# Nanobody mutants against the UPF0235 protein MSMEG_3845

The target is the UPF0235 protein MSMEG_3845 from Mycolicibacterium smegmatis.

Target sequence: MSETVVVRVKPGSRKGPLVETADDGTLTIYVQERAVDGKANAAVTKLLAAHLGVPPSRVELASGATARLKRFRIS

Starting nanobody, numbered sequentially along the chain: DVQLVESGGGSVQAGGSLRLSCAASGKTVSRFGLGWFRQAPGKEREGVAAGSRSGSKTYYADSVKGRFTVSLDNAENTVYLQMNSLKPEDTALYYCAAIHGLGGGGLRAEDFSYWGQGTQVTVSS

The two are predicted to dock like this:
Amino acid sequence: MSETVVVRVKPGSRKGPLVETADDGTLTIYVQERAVDGKANAAVTKLLAAHLGVPPSRVELASGATARLKRFRIS
Amino acid sequence: DVQLVESGGGSVQAGGSLRLSCAASGKTVSRFGLGWFRQAPGKEREGVAAGSRSGSKTYYADSVKGRFTVSLDNAENTVYLQMNSLKPEDTALYYCAAIHGLGGGGLRAEDFSYWGQGTQVTVSS
Repeated sequence: MSETVVVRVKPGSRKGPLVETADDGTLTIYVQERAVDGKANAAVTKLLAAHLGVPPSRVELASGATARLKRFRIS
Repeated sequence: DVQLVESGGGSVQAGGSLRLSCAASGKTVSRFGLGWFRQAPGKEREGVAAGSRSGSKTYYADSVKGRFTVSLDNAENTVYLQMNSLKPEDTALYYCAAIHGLGGGGLRAEDFSYWGQGTQVTVSS
């Protein structure tokens, strides 16, 4: 069974590119790409894959394409 | 990668108490929050309680607030569910489950990646 990772996204952030792990294990991913540019999701996917140590091809956005709380499937 | 084994189920009279345990193991187990779901015959599985590893987040179904307490022992990778003031409607198969990122997911079953086989709790009137 594939794993689901719930990620909080902070687009348009000067802190990015950055992945933080919250106290509760939730990942917060900062990217400089703005949500309105349509490129924030791709940037988040790349950072998540790198953080997990897996190829990007194993990381798929499962839900939350237009939301700040996104769910990724890791195959 | 994560294995979950429940124990502590059984039969009890209404008003009684039970404590469920779930031993978690696996290479990445420390990344996961742990929680409890239940399913009664003929009903959909519902979230009961969940807690983050730090203890900074806990979630409870409204039907169990004030009666059930979830707690985690990080050294033993074990989550507990203390169930007090049990009612016949608490009768169900109780599952332990693991979620990567509890603060975002709450008690949504779809977000939980790993599941135990369940332990039966039966509350007689």

All structures and effects on binding described here come from computer modelling, and are best read as plausible estimates, since none has been measured.

1. What does the replacement R31H do to the starting nanobody? The mutant ranks lower, so the starting design remains the parent, meaning the best design so far. R31, in CDR1, only grazes target L52, and with histidine the model finds no reliable binding pose. Such a faint contact does little to explain the result.

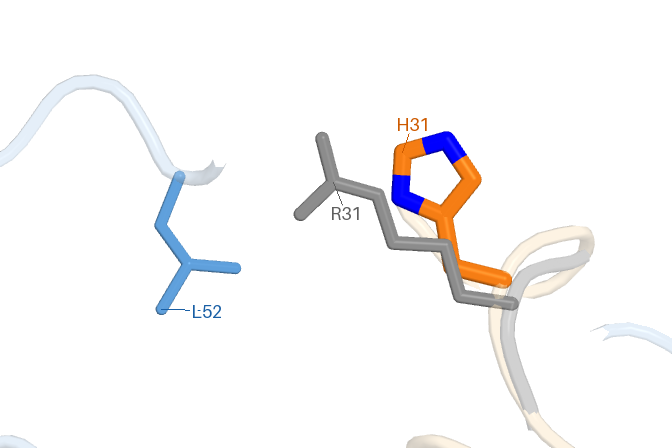
R31H near target L52, with the old side chain in gray, the new one in orange and target residues in blue. Only one of the repeated predictions is pictured each time, with dashes for its possible hydrogen bonds; the description keeps to bonds found in a majority of the models.

2. How does G101S, in CDR3, compare with the parent? Predicted affinity is lower, and the glycine stays. G101 lies lightly against target V6, G25 and T26, while the serine mutant has no dependable pose. Glycine takes up little room and allows unusual backbone angles, and either property could matter here.

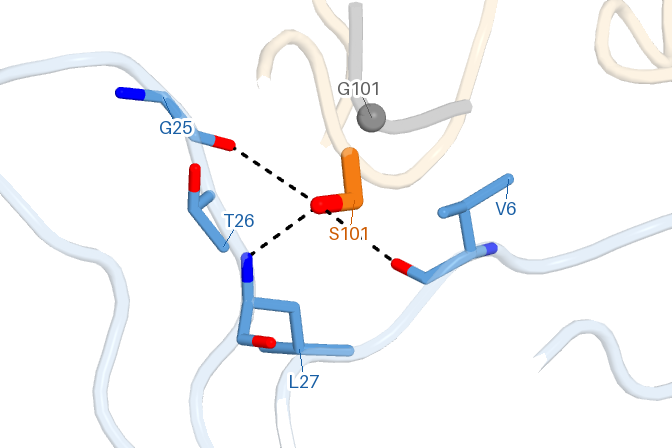
G101S with target V6, G25, T26 and L27.

3. What is the effect of G106S, further along CDR3? It is predicted to be advantageous, and this mutant becomes the parent. G106 has no lasting contact with the target, whereas serine just reaches target R71. Elsewhere, binder L102 gains packing and a backbone hydrogen bond with target D24, and binder G104 bonds to target T26, although binder H100 loses its backbone bond to target V6. Serine may help by narrowing the shapes open to this glycine-rich loop.

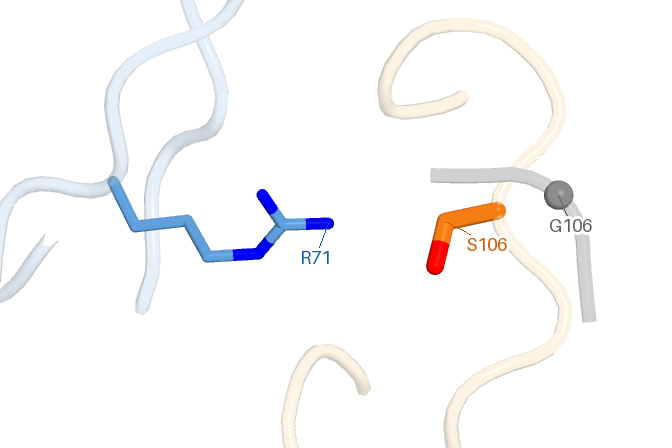
G106S beside target R71.

4. What happens when I99V and A109P are made together in CDR3? The predicted effect is negative, and the pair is dropped. Neither position holds a steady target contact before or after. Other contacts shift: binder K57 meets target D23, binder Y59 hydrogen-bonds to target D24, and the bond to target T26 passes from binder G104 to L102. A change in loop shape is plausible, but this mutant cannot show which replacement is responsible.

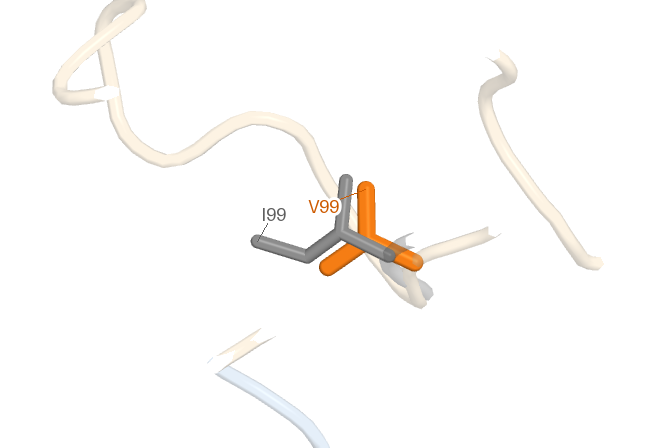
I99V, with no target residue close enough to be drawn.

5. How does the design fare with F32K in CDR1 and F112Y in CDR3? It ranks higher, and both replacements are carried forward. Position 32 only brushes target E3 as either residue, and position 112 makes no steady contact. Binder H100 now packs against target E3 and regains its backbone bond to target V6, where binder I99 also settles. Meanwhile, CDR2 residues S52, S54 and K57 let go of target D23 and D24. Lysine may suit the acidic E3, but the two replacements cannot be credited separately.

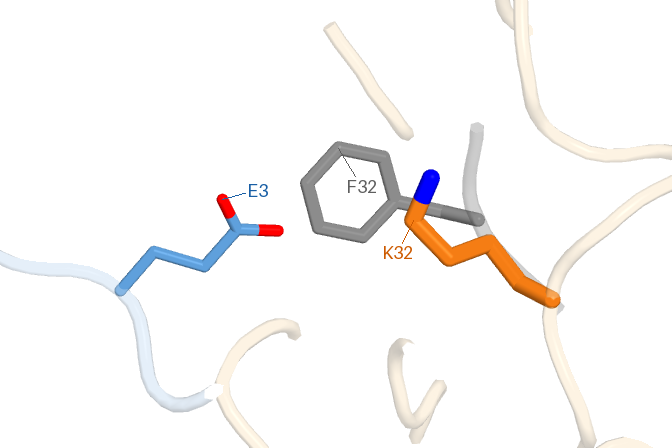
F32K beside target E3.

6. Where does S113Q, late in CDR3, leave the design? Predicted affinity is much lower, so the parent is kept. S113 rests against target E3 and hydrogen-bonds to the backbone of target T4, while the glutamine mutant cannot be placed with confidence. Glutamine can also form hydrogen bonds, but it is probably too long for a site so close to the target strand.

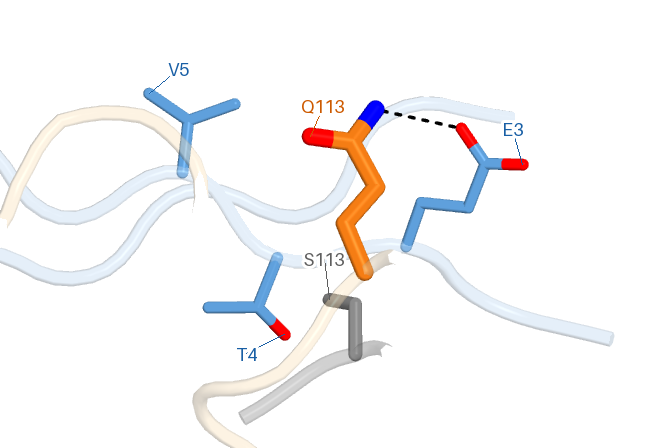
S113Q with target E3, T4 and V5.

7. What follows from G101Q? The replacement is predicted to be very damaging and is discarded. In this parent, G101 forms a backbone-to-backbone hydrogen bond with target L27, and glutamine leaves no trustworthy pose. That bond needs no side chain, and adding one may disturb the close approach of the two main chains.

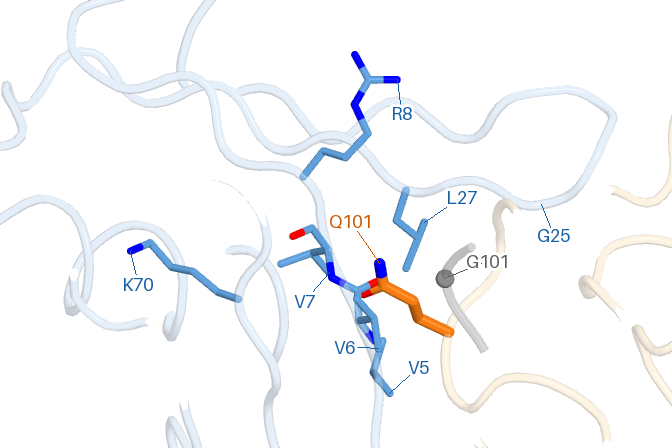
G101Q laid onto the parent's pose, with target V5, V6, V7, R8, G25, L27 and K70.

8. How do R31K and Y114I perform together? The mutant ranks far lower, and neither replacement is kept. R31 skims target T21, A22, D24 and G25, while lysine packs against G25. At the end of CDR3, Y114 packs against target E3 and hydrogen-bonds to it, but isoleucine, which has no hydroxyl, makes no steady contact. Binder H100 also loses its packing with E3, though binder S113 gains some with target T4. The loosened hold on E3 is a likely cause, but R31K may contribute.

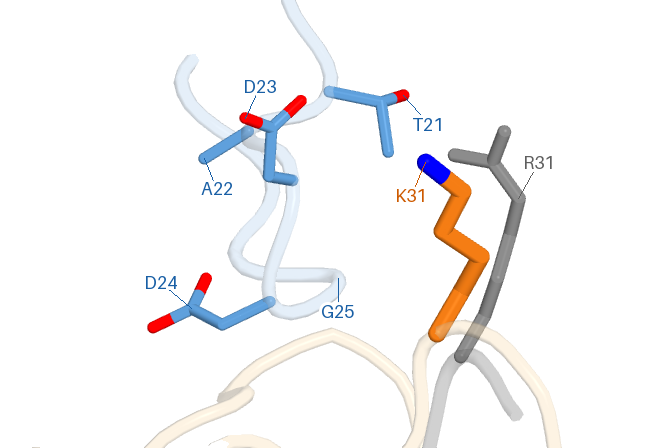
R31K with target T21, A22, D23, D24 and G25.

9. What does I99V do on its own in the current parent? The predicted effect is positive, and valine is carried forward. I99 packs against target V6, whereas the shorter valine scarcely reaches it, so added contact does not explain the gain. Trimming the side chain may let the loop sit more comfortably. The result casts suspicion on A109P in mutant 4, although that mutant had a different parent.

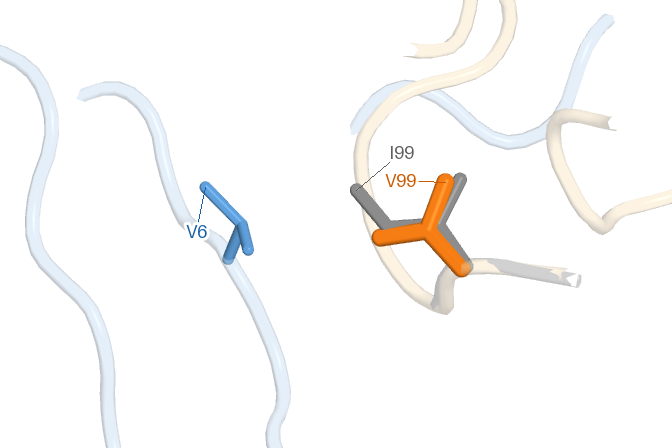
I99V beside target V6.

10. What comes of pairing G101L with L102Q? Predicted affinity falls sharply, and the parent stands. G101 supplies the backbone bond to target L27, and L102 packs against target V6, but the double mutant has no reliable pose. Added bulk at 101 and a polar amide in place of a hydrophobic contact at 102 could both be costly, and their shares are unknown.

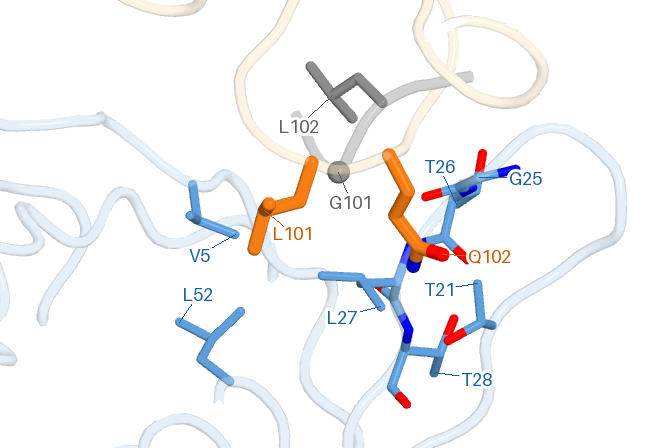
G101L and L102Q laid onto the parent's pose, with target V5, T21, G25, T26, L27, T28 and L52.

11. How does the charge reversal R108D, in CDR3, affect the design? The mutant ranks far lower, so arginine stays. R108 sits close to target R71, another positive residue, and simple electrostatics would favor aspartate. Yet the model finds no convincing pose for it, which the contacts do not explain. R108 may support the loop's shape or balance the nearby acidic binder residues E110 and D111.

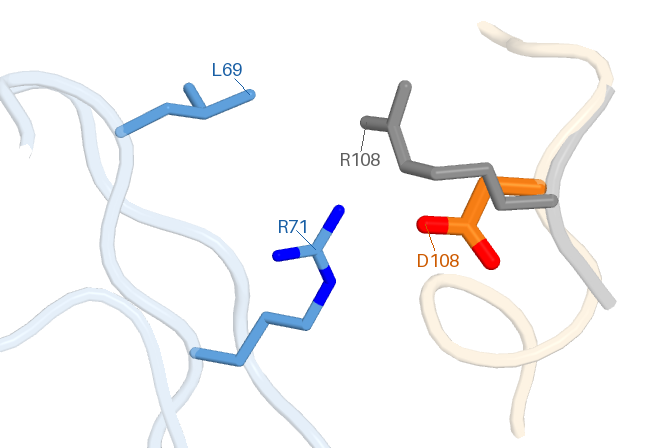
R108D laid onto the parent's pose, with target L69 and R71.

12. What is the result of G103N? It is predicted to be strongly damaging and is not kept. The backbone of G103 hydrogen-bonds to target T26, and with asparagine the complex is no longer modelled with confidence. The loop probably needs glycine's small size or flexibility to lie against this part of the target.

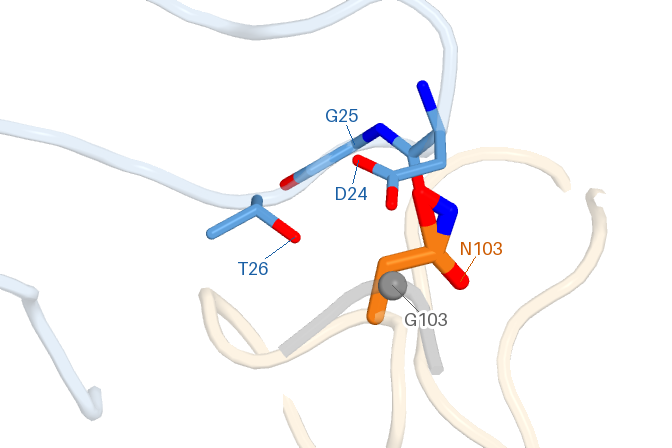
G103N with target D24, G25 and T26.

13. What about G104D, one residue further on? It is predicted to be tolerated, ranking about level with the parent, which is retained. G104 lightly touches target D24 and T26, and aspartate keeps only the slight contact with D24. This position seems peripheral enough to accept a side chain, even an acidic one near an acidic target residue.

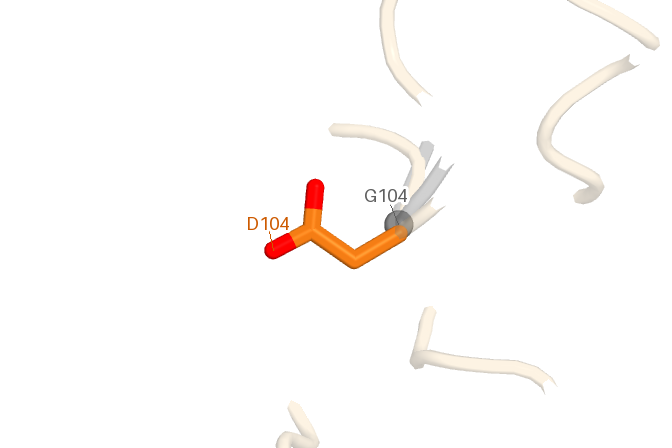
G104D, shown without any target residue.

14. What do K32Y and G101Y do in combination? Their predicted effect is strongly negative, and the parent is unchanged. Y32 hydrogen-bonds to target E3, which K32 only brushes. Y101 keeps the backbone bond to target L27, packs against target V5, L27, H51 and L52, and hydrogen-bonds to H51. Binder V99 and L102 also gain packing with target V6 and L69, respectively. However, binder S113 and Y114 lose their contacts with E3, and binder K57 comes near the like-charged target R8. Fitting in the rings may displace more valuable contacts, though neither replacement is tested alone.

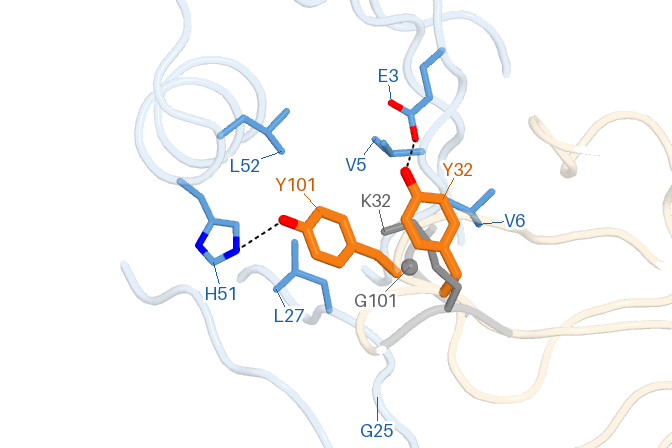
G101Y and K32Y with target E3, V5, V6, G25, L27, H51 and L52.

15. How does S113R compare with the parent? Predicted affinity is far lower, and serine is retained. Arginine could in principle pair with target E3, but no reliable pose emerges to replace serine's packing on E3 and its bond to the backbone of target T4. Together with S113Q, this suggests that a short side chain matters more here than a complementary charge.

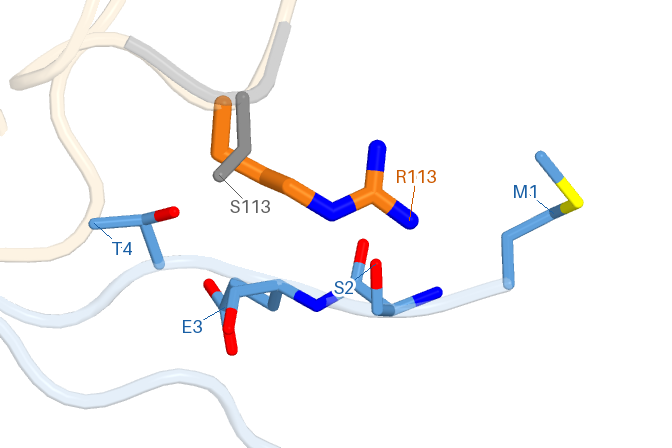
S113R laid onto the parent's pose, with target M1, S2, E3 and T4.

16. What happens with L102R and G103L together? The mutant ranks much lower and is set aside. In the parent, L102 packs against target V6 and G103 bonds to target T26, whereas the mutant's placement is uncertain. Arginine is a poor chemical match for valine, and leucine adds bulk where asparagine is already disfavored. Either could account for the loss.

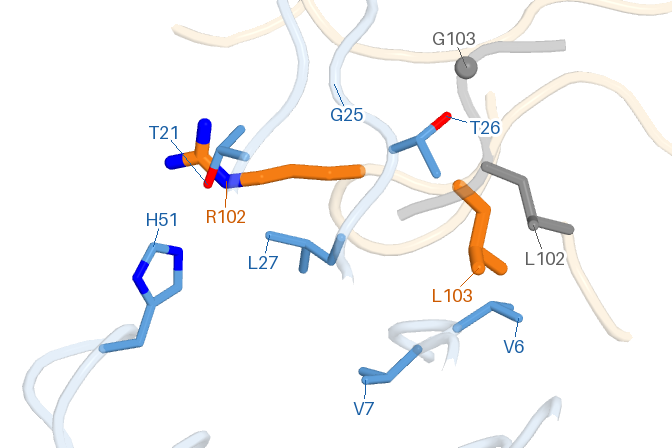
L102R and G103L laid onto the parent's pose, with target V6, V7, T21, G25, T26, L27 and H51.

17. How does the design respond to G101E? The predicted effect is heavily negative, so glycine remains. The parent's backbone bond to target L27 gives way to a complex with no dependable pose. A charge may be unwelcome near hydrophobic target residues, but neutral glutamine also ranks far lower, so charge is unlikely to be the whole reason.

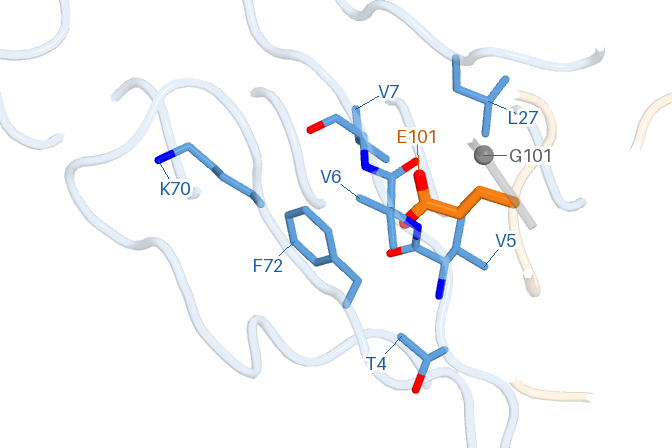
G101E laid onto the parent's pose, with target T4, V5, V6, V7, L27, K70 and F72.

18. And what does G101M do? It is predicted to be severely damaging, and the parent is kept. Methionine is flexible and hydrophobic, yet it yields no credible pose in place of glycine's bond to target L27. Every mutant with a side chain at 101, whether small, polar, charged or hydrophobic, ranks below its parent. This points to a need for glycine itself.

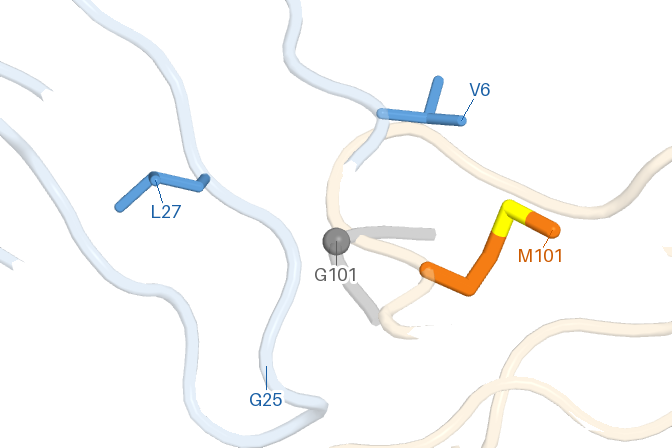
G101M with target V6, G25 and L27.

The best design overall is mutant 9, which carries F32K, I99V, G106S and F112Y. It ranks far higher than the starting nanobody, and its interface is predicted with moderate confidence.

Final sequence: DVQLVESGGGSVQAGGSLRLSCAASGKTVSRKGLGWFRQAPGKEREGVAAGSRSGSKTYYADSVKGRFTVSLDNAENTVYLQMNSLKPEDTALYYCAAVHGLGGGSLRAEDYSYWGQGTQVTVSS

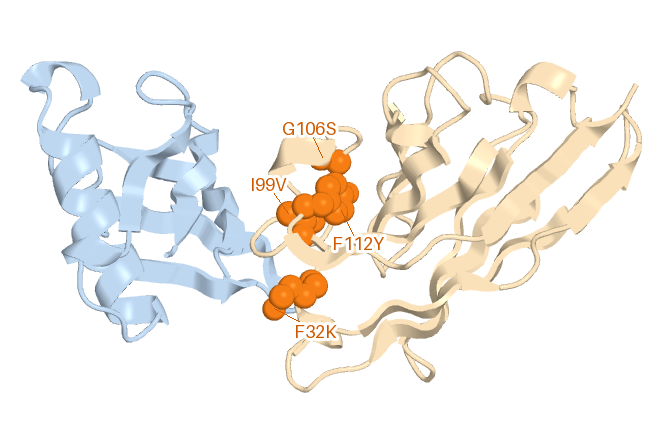
The final complex, with the target in pale blue, the binder in pale orange and the side chains that differ from the start as orange spheres.

For this target, the predictions favor a CDR3 that lies close along the strands, with main-chain hydrogen bonds from binder H100 to target V6, G101 to target L27, and G103 to target T26. Glycine is preferred at 101 and 103. Hydrophobic L102 covers target V6, although it is only ever replaced alongside another residue.

Polar contacts flank this core. Target E3 takes hydrogen bonds and packing from binder H100 and Y114, while the short S113 packs against E3 and bonds to the backbone of target T4. Target R71 forms salt bridges with the acidic binder residues E110 and D111. Arginine is favored over aspartate at binder 108 despite its proximity to R71, and over histidine at binder 31, where it finally bonds to the backbone of target A22.

The predicted gains come from positions with little direct contact: valine at 99, serine at 106, and lysine at 32 together with tyrosine at 112. Position 104 tolerates aspartate. The models argue against side chains at 101 and 103, long residues at 113, reversing the charge at 108, and changes that give up the contacts with target E3, even when they add packing elsewhere.